Reshaping a minibinder for a Thiocapsa helix-turn-helix protein

The starting design is an 86-residue minibinder that lays its strands and loops against the helices of a helix-turn-helix domain protein from Thiocapsa.

Target sequence: MNRELSRSEQIGQRLTSTRIRNGWSIEELALHTNGTISKSRISNFEAGLRRPDIEIAEILATTFGDVSAAWLLKLEKSPDSSAQRPKDEPTKIAGQGSVRGFL

Starting binder: LVVKLNDLIKFLEKKSKKAYNLLMKIVKKEKVKTKEAYALIDFSGKKRVEIIVLYEGEDEYGDGGAESFYISKKLAKEILKEFAKQ

Backbone model:
Amino acid sequence: MNRELSRSEQIGQRLTSTRIRNGWSIEELALHTNGTISKSRISNFEAGLRRPDIEIAEILATTFGDVSAAWLLKLEKSPDSSAQRPKDEPTKIAGQGSVRGFL
Amino acid sequence: LVVKLNDLIKFLEKKSKKAYNLLMKIVKKEKVKTKEAYALIDFSGKKRVEIIVLYEGEDEYGDGGAESFYISKKLAKEILKEFAKQ
């Protein structure tokens, strides 16, 4: 199965990998959004069958805390650059600036 | 892992009558158009693997239905072996 992934599928993969990095099931992610985004909706987003809109992406990014909505929506290549806290927070830099961890 | 629902139905029919029956119960109850549906297989669980049937949406958010059931990790490994290496 070597077809190229659609944009929606790529967005879904970013969501899945971020959720798993946080150690959450889909149901747990839904709970962490305080139920604003249901398990059913998250499942459709991760499968690439639906694309989160901007508001949903912002809720998810806030829930995760370490990625931006723009990155989740494939508008950026780096999860931390849109931390867009360009002025007030060095993204996890603990000083060494080495965030090779945006792997 | 996302797979076409028809492919998963055929696989389960041969590999696990119990899982096949659970899946077909969802298909009948929700009147799923299996040619247009998918399954999301979520391996992140600790004890069991969740299969989430995703079918065309019926609510105003455009979300399709998402009914799910659980299978053993043993069966999930067989699914992964069959579908992920393709």

Binder V2, Y38, L40, I52 and L54 form a largely nonpolar face over target S43, A47 and L49. Binder D42 and E50 make salt bridges with target R19 and K39, respectively, and binder S44 hydrogen bonds to that same arginine. The binder loop from Y61 to A66 runs past target S40, R41 and R50.

Every structure and outcome here is computed, and none has been checked by experiment. Each step is compared with the baseline, the best design so far, and its swaps are kept only if it comes out ahead.

The first step, S44R/Y61F/G64R, comes out behind in the prediction. Binder position 44 trades its hydrogen bond to target R19 for contact with I20, position 61 lets go of target R41 and R50, and position 64 exchanges a backbone hydrogen bond to target S40 for contact with L49. Extra arginines may suit this positive surface poorly, but no single swap can be blamed.

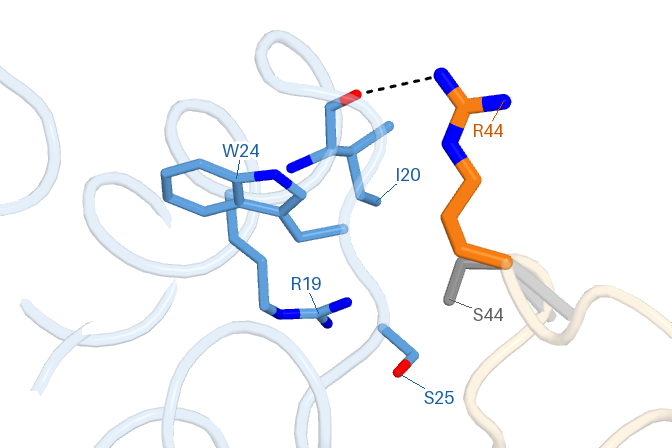
S44R is shown near target R19, I20, W24 and S25, with the old side chain gray, the new one orange and target residues blue. Each close-up shows one of several predicted models, with close polar atoms joined by dashes; the text counts only contacts that most of the models share.

Y38Q, on the second strand, also ends up behind. The tyrosine rests against target L49, which the glutamine only grazes, probably because a polar amide covers leucine less well than a ring does. Elsewhere, binder L40 reaches target E46, while binder Y61 loses its backbone hydrogen bond to target R50.

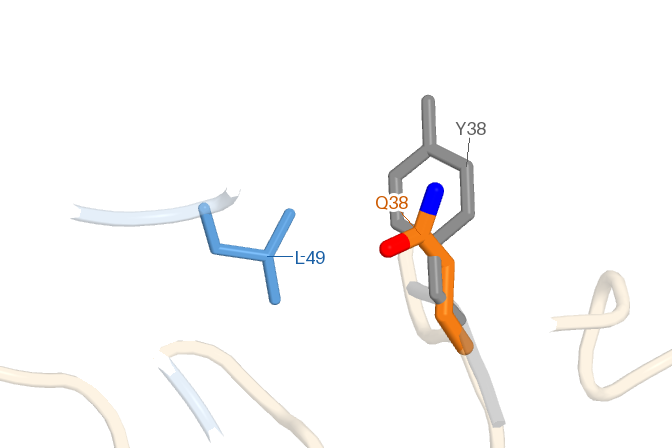
Y38Q is shown beside target L49.

With the loop swap E56D, the prediction is about level, so the baseline stands. Neither acid has a lasting contact with the target. The backbone bond from binder Y61 to target R50 disappears again, suggesting that its loss alone costs little.

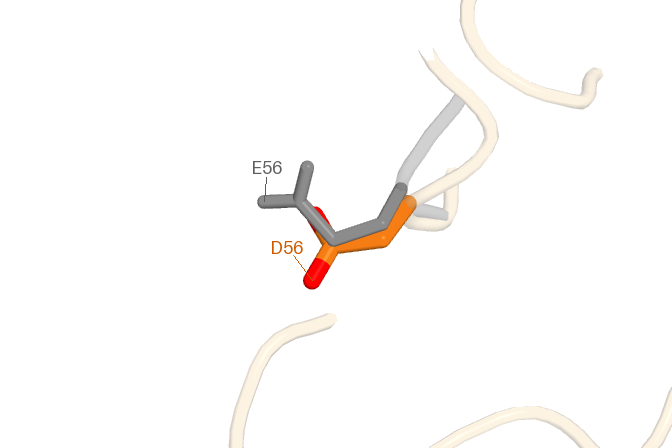
E56D is shown with no target residue near enough to draw.

L54H, on the third strand, comes out far behind. The leucine sits against target S43 and L49, whereas the histidine variant cannot be placed on the target with confidence. A polar ring is plausibly a poor fit within this nonpolar face.

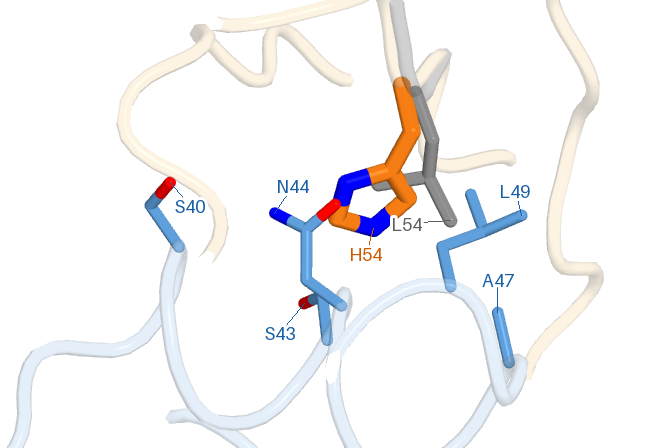
L54H is overlaid on the baseline pose near target S43, A47 and L49.

L40M, on the second strand, leaves the design behind the baseline. Methionine keeps the contact with target S43 and adds E46 and A47, but binder S44 loses its bond to target R19 and binder I52 leaves target S43. The longer side chain may win its contacts at the expense of the surrounding fit.

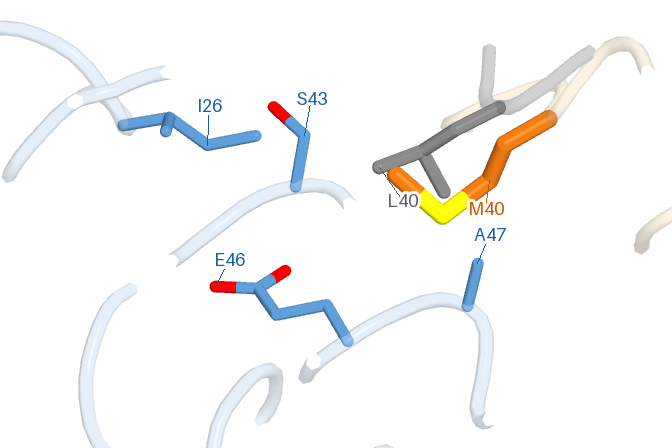
L40M is shown with target I26, S43, E46 and A47.

The combination D42L/G64S/A66E falls far behind in the prediction. In the baseline, these positions supply the salt bridge to target R19 and both a backbone bond and packing at target S40. The variant has no reliable placement, and the lost acid, a crowded loop or both could be responsible.

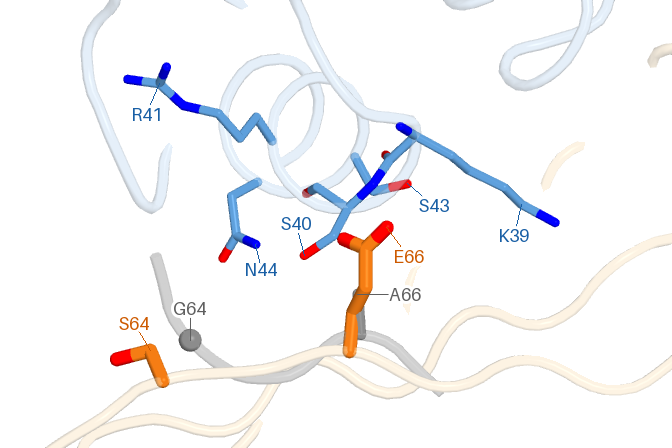
A66E and G64S are overlaid on the baseline pose near target K39, S40 and R41.

Y38M/S44L/E50D likewise comes out far behind. It alters the ring on target L49, the hydrogen bond to target R19 and the salt bridge to target K39 all at once, and the docking becomes uncertain. Aspartate keeps the charge with less reach, though its effect cannot be separated from the others.

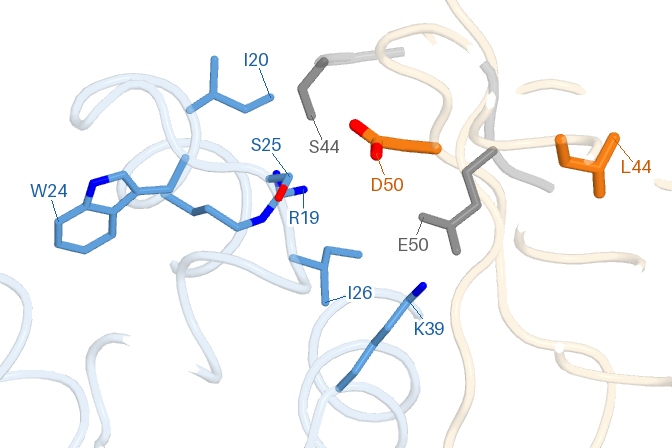
S44L and E50D are overlaid on the baseline pose near target R19, I20 and K39.

Y61F on its own comes out far ahead in the prediction and becomes the baseline. Like tyrosine, phenylalanine lies against target R41 and bonds through its backbone to target R50, so these contacts do not explain the gain. Perhaps the hydroxyl was costly to shield from water. The result also suggests that the first step's setback involved one or both arginines, showing how a group of swaps can hide a useful one.

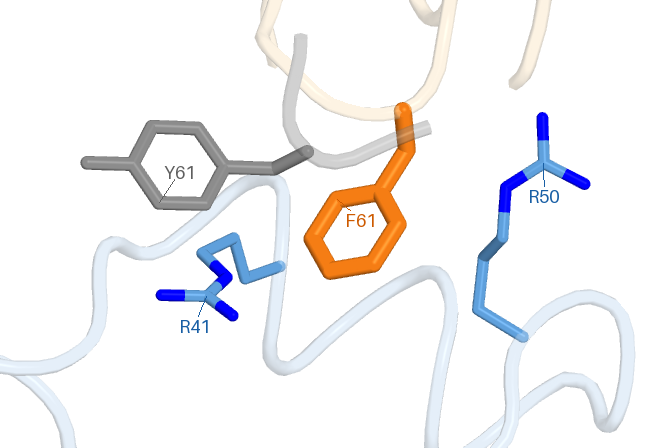
Y61F is shown with target R41 and R50.

G64Y, in the same loop, lands behind the new baseline. The backbone hydrogen bond moves from target S40 to N44, and the ring meets target L49. Binder D63 gains a salt bridge to target R41, but binder S68 loses the hydrogen bond it makes to target K39 in the baseline. The loop seems to resettle less favorably around the added bulk.

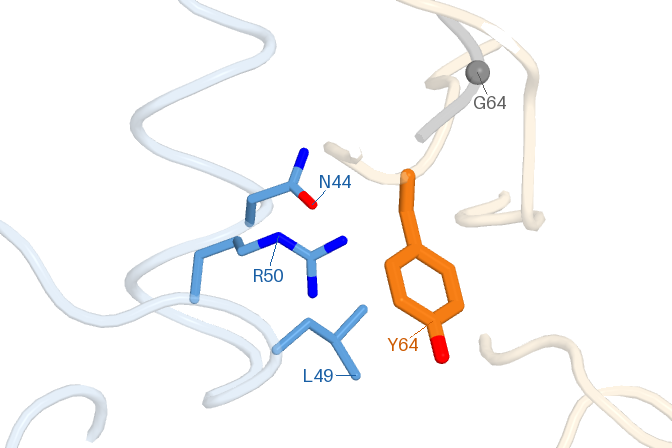
G64Y is shown near target N44, L49 and R50, with the old binder overlaid on the new pose.

For E50V/E60V/A66I, the result is far behind. Binder E60 has no stable target contact to lose, but E50 pairs with target K39, and binder A66 tucks against target K39 and S40. With no trustworthy arrangement to inspect, lost charge and added bulk near that lysine are both plausible causes.

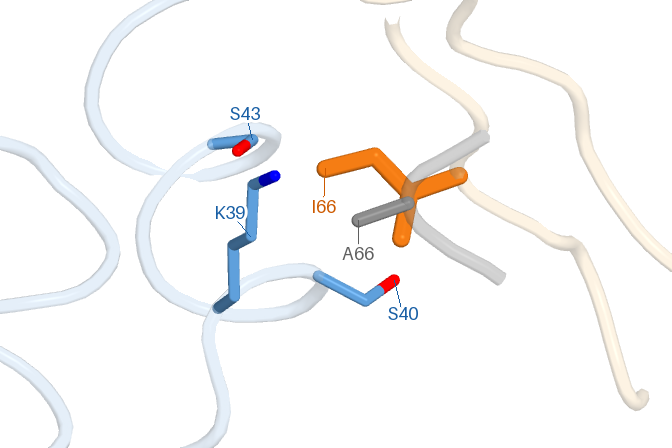
A66I is overlaid on the baseline pose near target K39, S40 and S43.

E50W, alone on the third strand, puts the design far behind as well. Tryptophan cannot form the salt bridge to target K39, and no convincing complex emerges. This isolates position 50 as sensitive, although the ring's size may matter along with the missing charge.

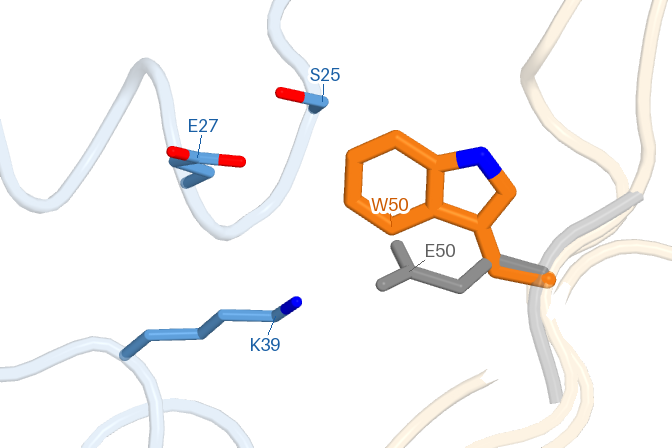
E50W is overlaid on the baseline pose near target S25, E27 and K39.

Next, F61D comes out far behind in the prediction. Both the packing against target R41 and the backbone bond to target R50 vanish. An acid might seem a natural partner for arginines, but this position appears to favor a ring, which offers a broad surface for an arginine to lie against.

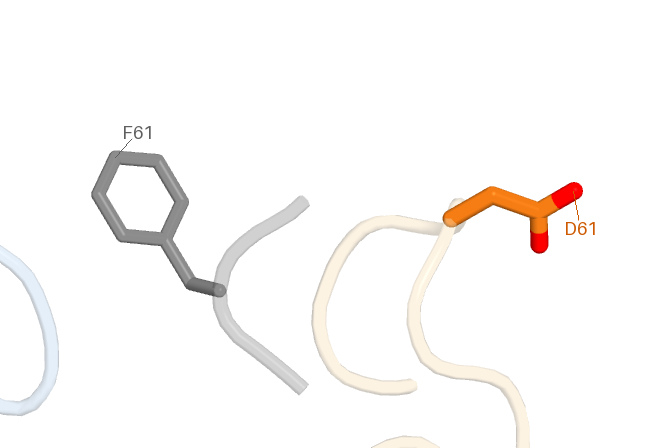
F61D is shown with the old binder overlaid on the new pose and no target residue near enough to draw.

The loop swap S44K finishes far behind. Serine bonds to target R19 and touches I20, while lysine instead reaches target G23, W24 and S25. Binder D63 picks up contact with target R41, and binder S68 loses its bond to target K39. As with the earlier arginine, a long positive side chain seems unable to take serine's place beside target R19.

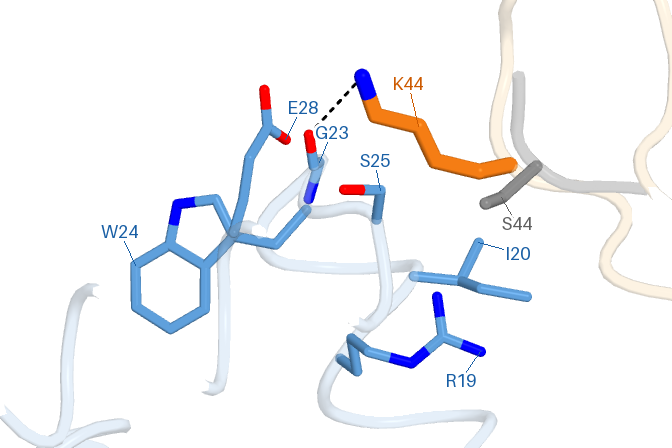
S44K is shown with target R19, I20, G23, W24 and S25.

F61L/D63Y/A66P drops far behind in the prediction. It removes the ring on target R41 and the acid paired with target R50, and puts a rigid proline beside target K39 and S40. The binder's position is no longer well defined, and any of these swaps could contribute.

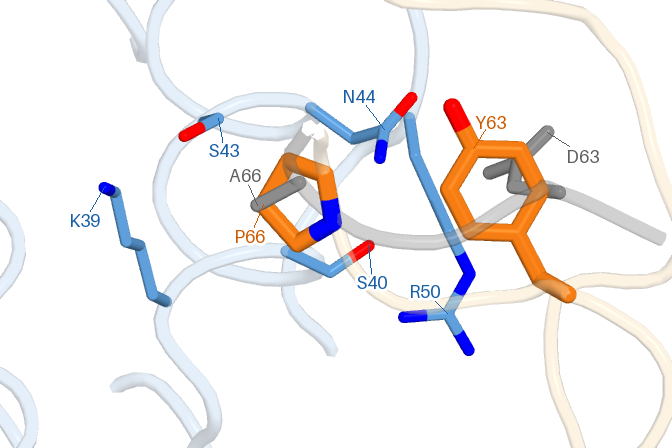
A66P and D63Y are shown near target K39, S40 and R50.

K46P/G65A/K85E comes out ahead, and all three loop swaps join the baseline. Binder position 46 still has no persistent target contact, position 65 still only brushes target S40, and the new E85 touches target M1. That contact, stiffer loops or a lower positive charge could each help, but the step does not distinguish among them.

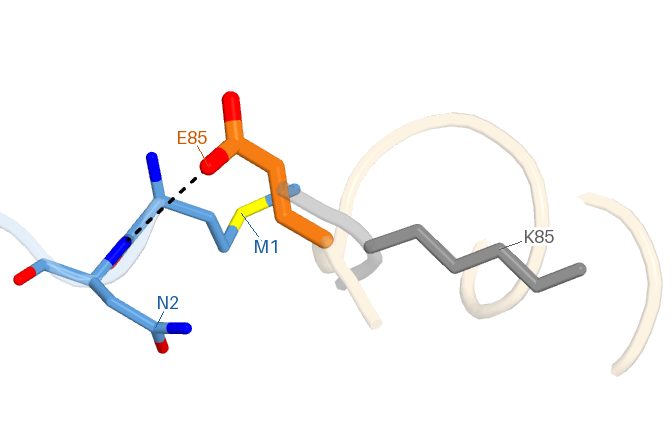
K85E is shown with target M1 and N2.

F83L, in the binder's third helix, comes out roughly even and is not kept. Neither side chain holds a contact with the target, which fits the lack of change.

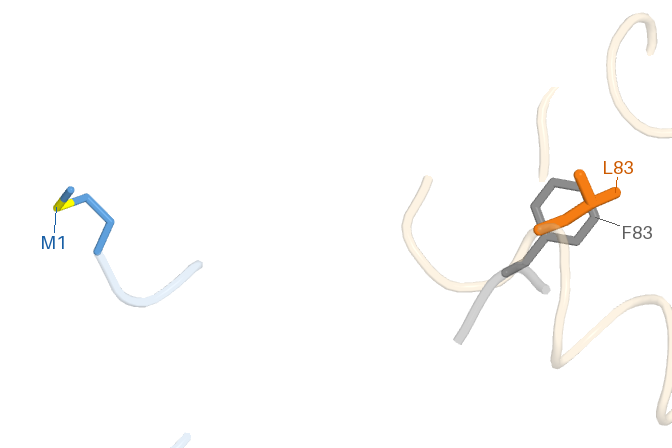
F83L is shown near target M1.

With D63P, the design slips far behind. The aspartate forms a salt bridge with target R50, and the proline variant finds no dependable docking. Proline both removes the charge and restricts the loop backbone, so either effect may be at work.

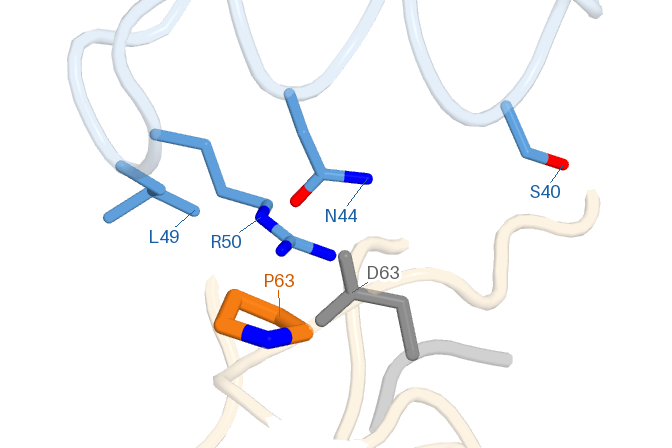
D63P is shown with target S40, N44, L49 and R50.

D42N, on the second strand, comes out far behind in the prediction. The salt bridge to target R19 is no longer possible, and the modelled complex becomes unreliable. Because asparagine is nearly the same size as aspartate, this is the clearest sign that charge itself matters.

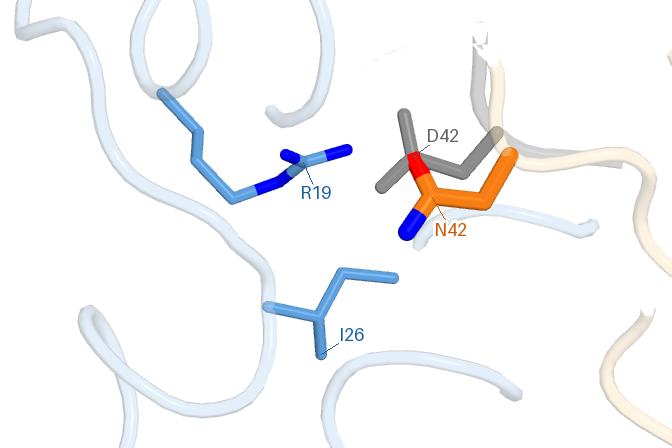
D42N is shown with target R19 and I26.

Y38E/E50W/L54V trails far behind the baseline. It changes the side chains covering target L49 and S43 and removes the acid facing target K39, leaving the placement in doubt. E50W was already damaging alone, so little can be inferred about the other swaps.

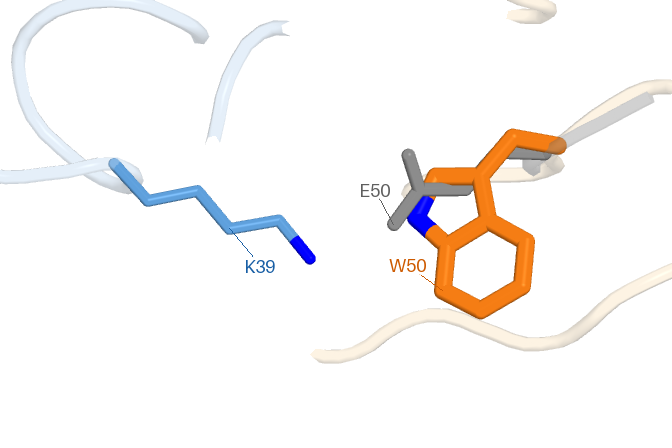
E50W is overlaid on the baseline pose beside target K39.

The best design overall carries K46P/Y61F/G65A/K85E. It comes out far ahead of the start, and its interface is predicted with confidence.

Final binder: LVVKLNDLIKFLEKKSKKAYNLLMKIVKKEKVKTKEAYALIDFSGPKRVEIIVLYEGEDEFGDGAAESFYISKKLAKEILKEFAEQ

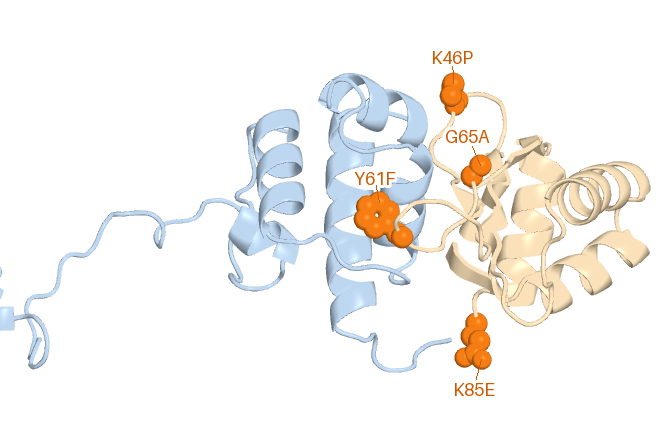
The final complex is shown with the target pale blue, the binder pale orange and the side chains changed by K46P/Y61F/G65A/K85E as orange spheres.

Against this target, the predictions favor well-placed acids around a nonpolar face. Binder D42, E50 and D63 pair with target R19, K39 and R50, respectively, and every variant that replaces one of them falls far behind. On the face, the preferred binder residues are tyrosine at 38 and leucine at 40 and 54, together covering target L49 and S43. In the loops, the predictions favor phenylalanine at 61 against target R41, a small hydrogen-bonding serine at 44 beside target R19, and glycine at 64 next to target S40. Binder P46, A65 and E85 are supported only as a set.

The swaps to avoid, by these predictions, are those that neutralize the paired acids, put strongly polar side chains on the nonpolar face, replace the ring at 61 with an acid, or place a long positive side chain at 44. Larger side chains at 40 and 64 reach more of the target yet come out behind, so a new contact should be weighed against those it displaces.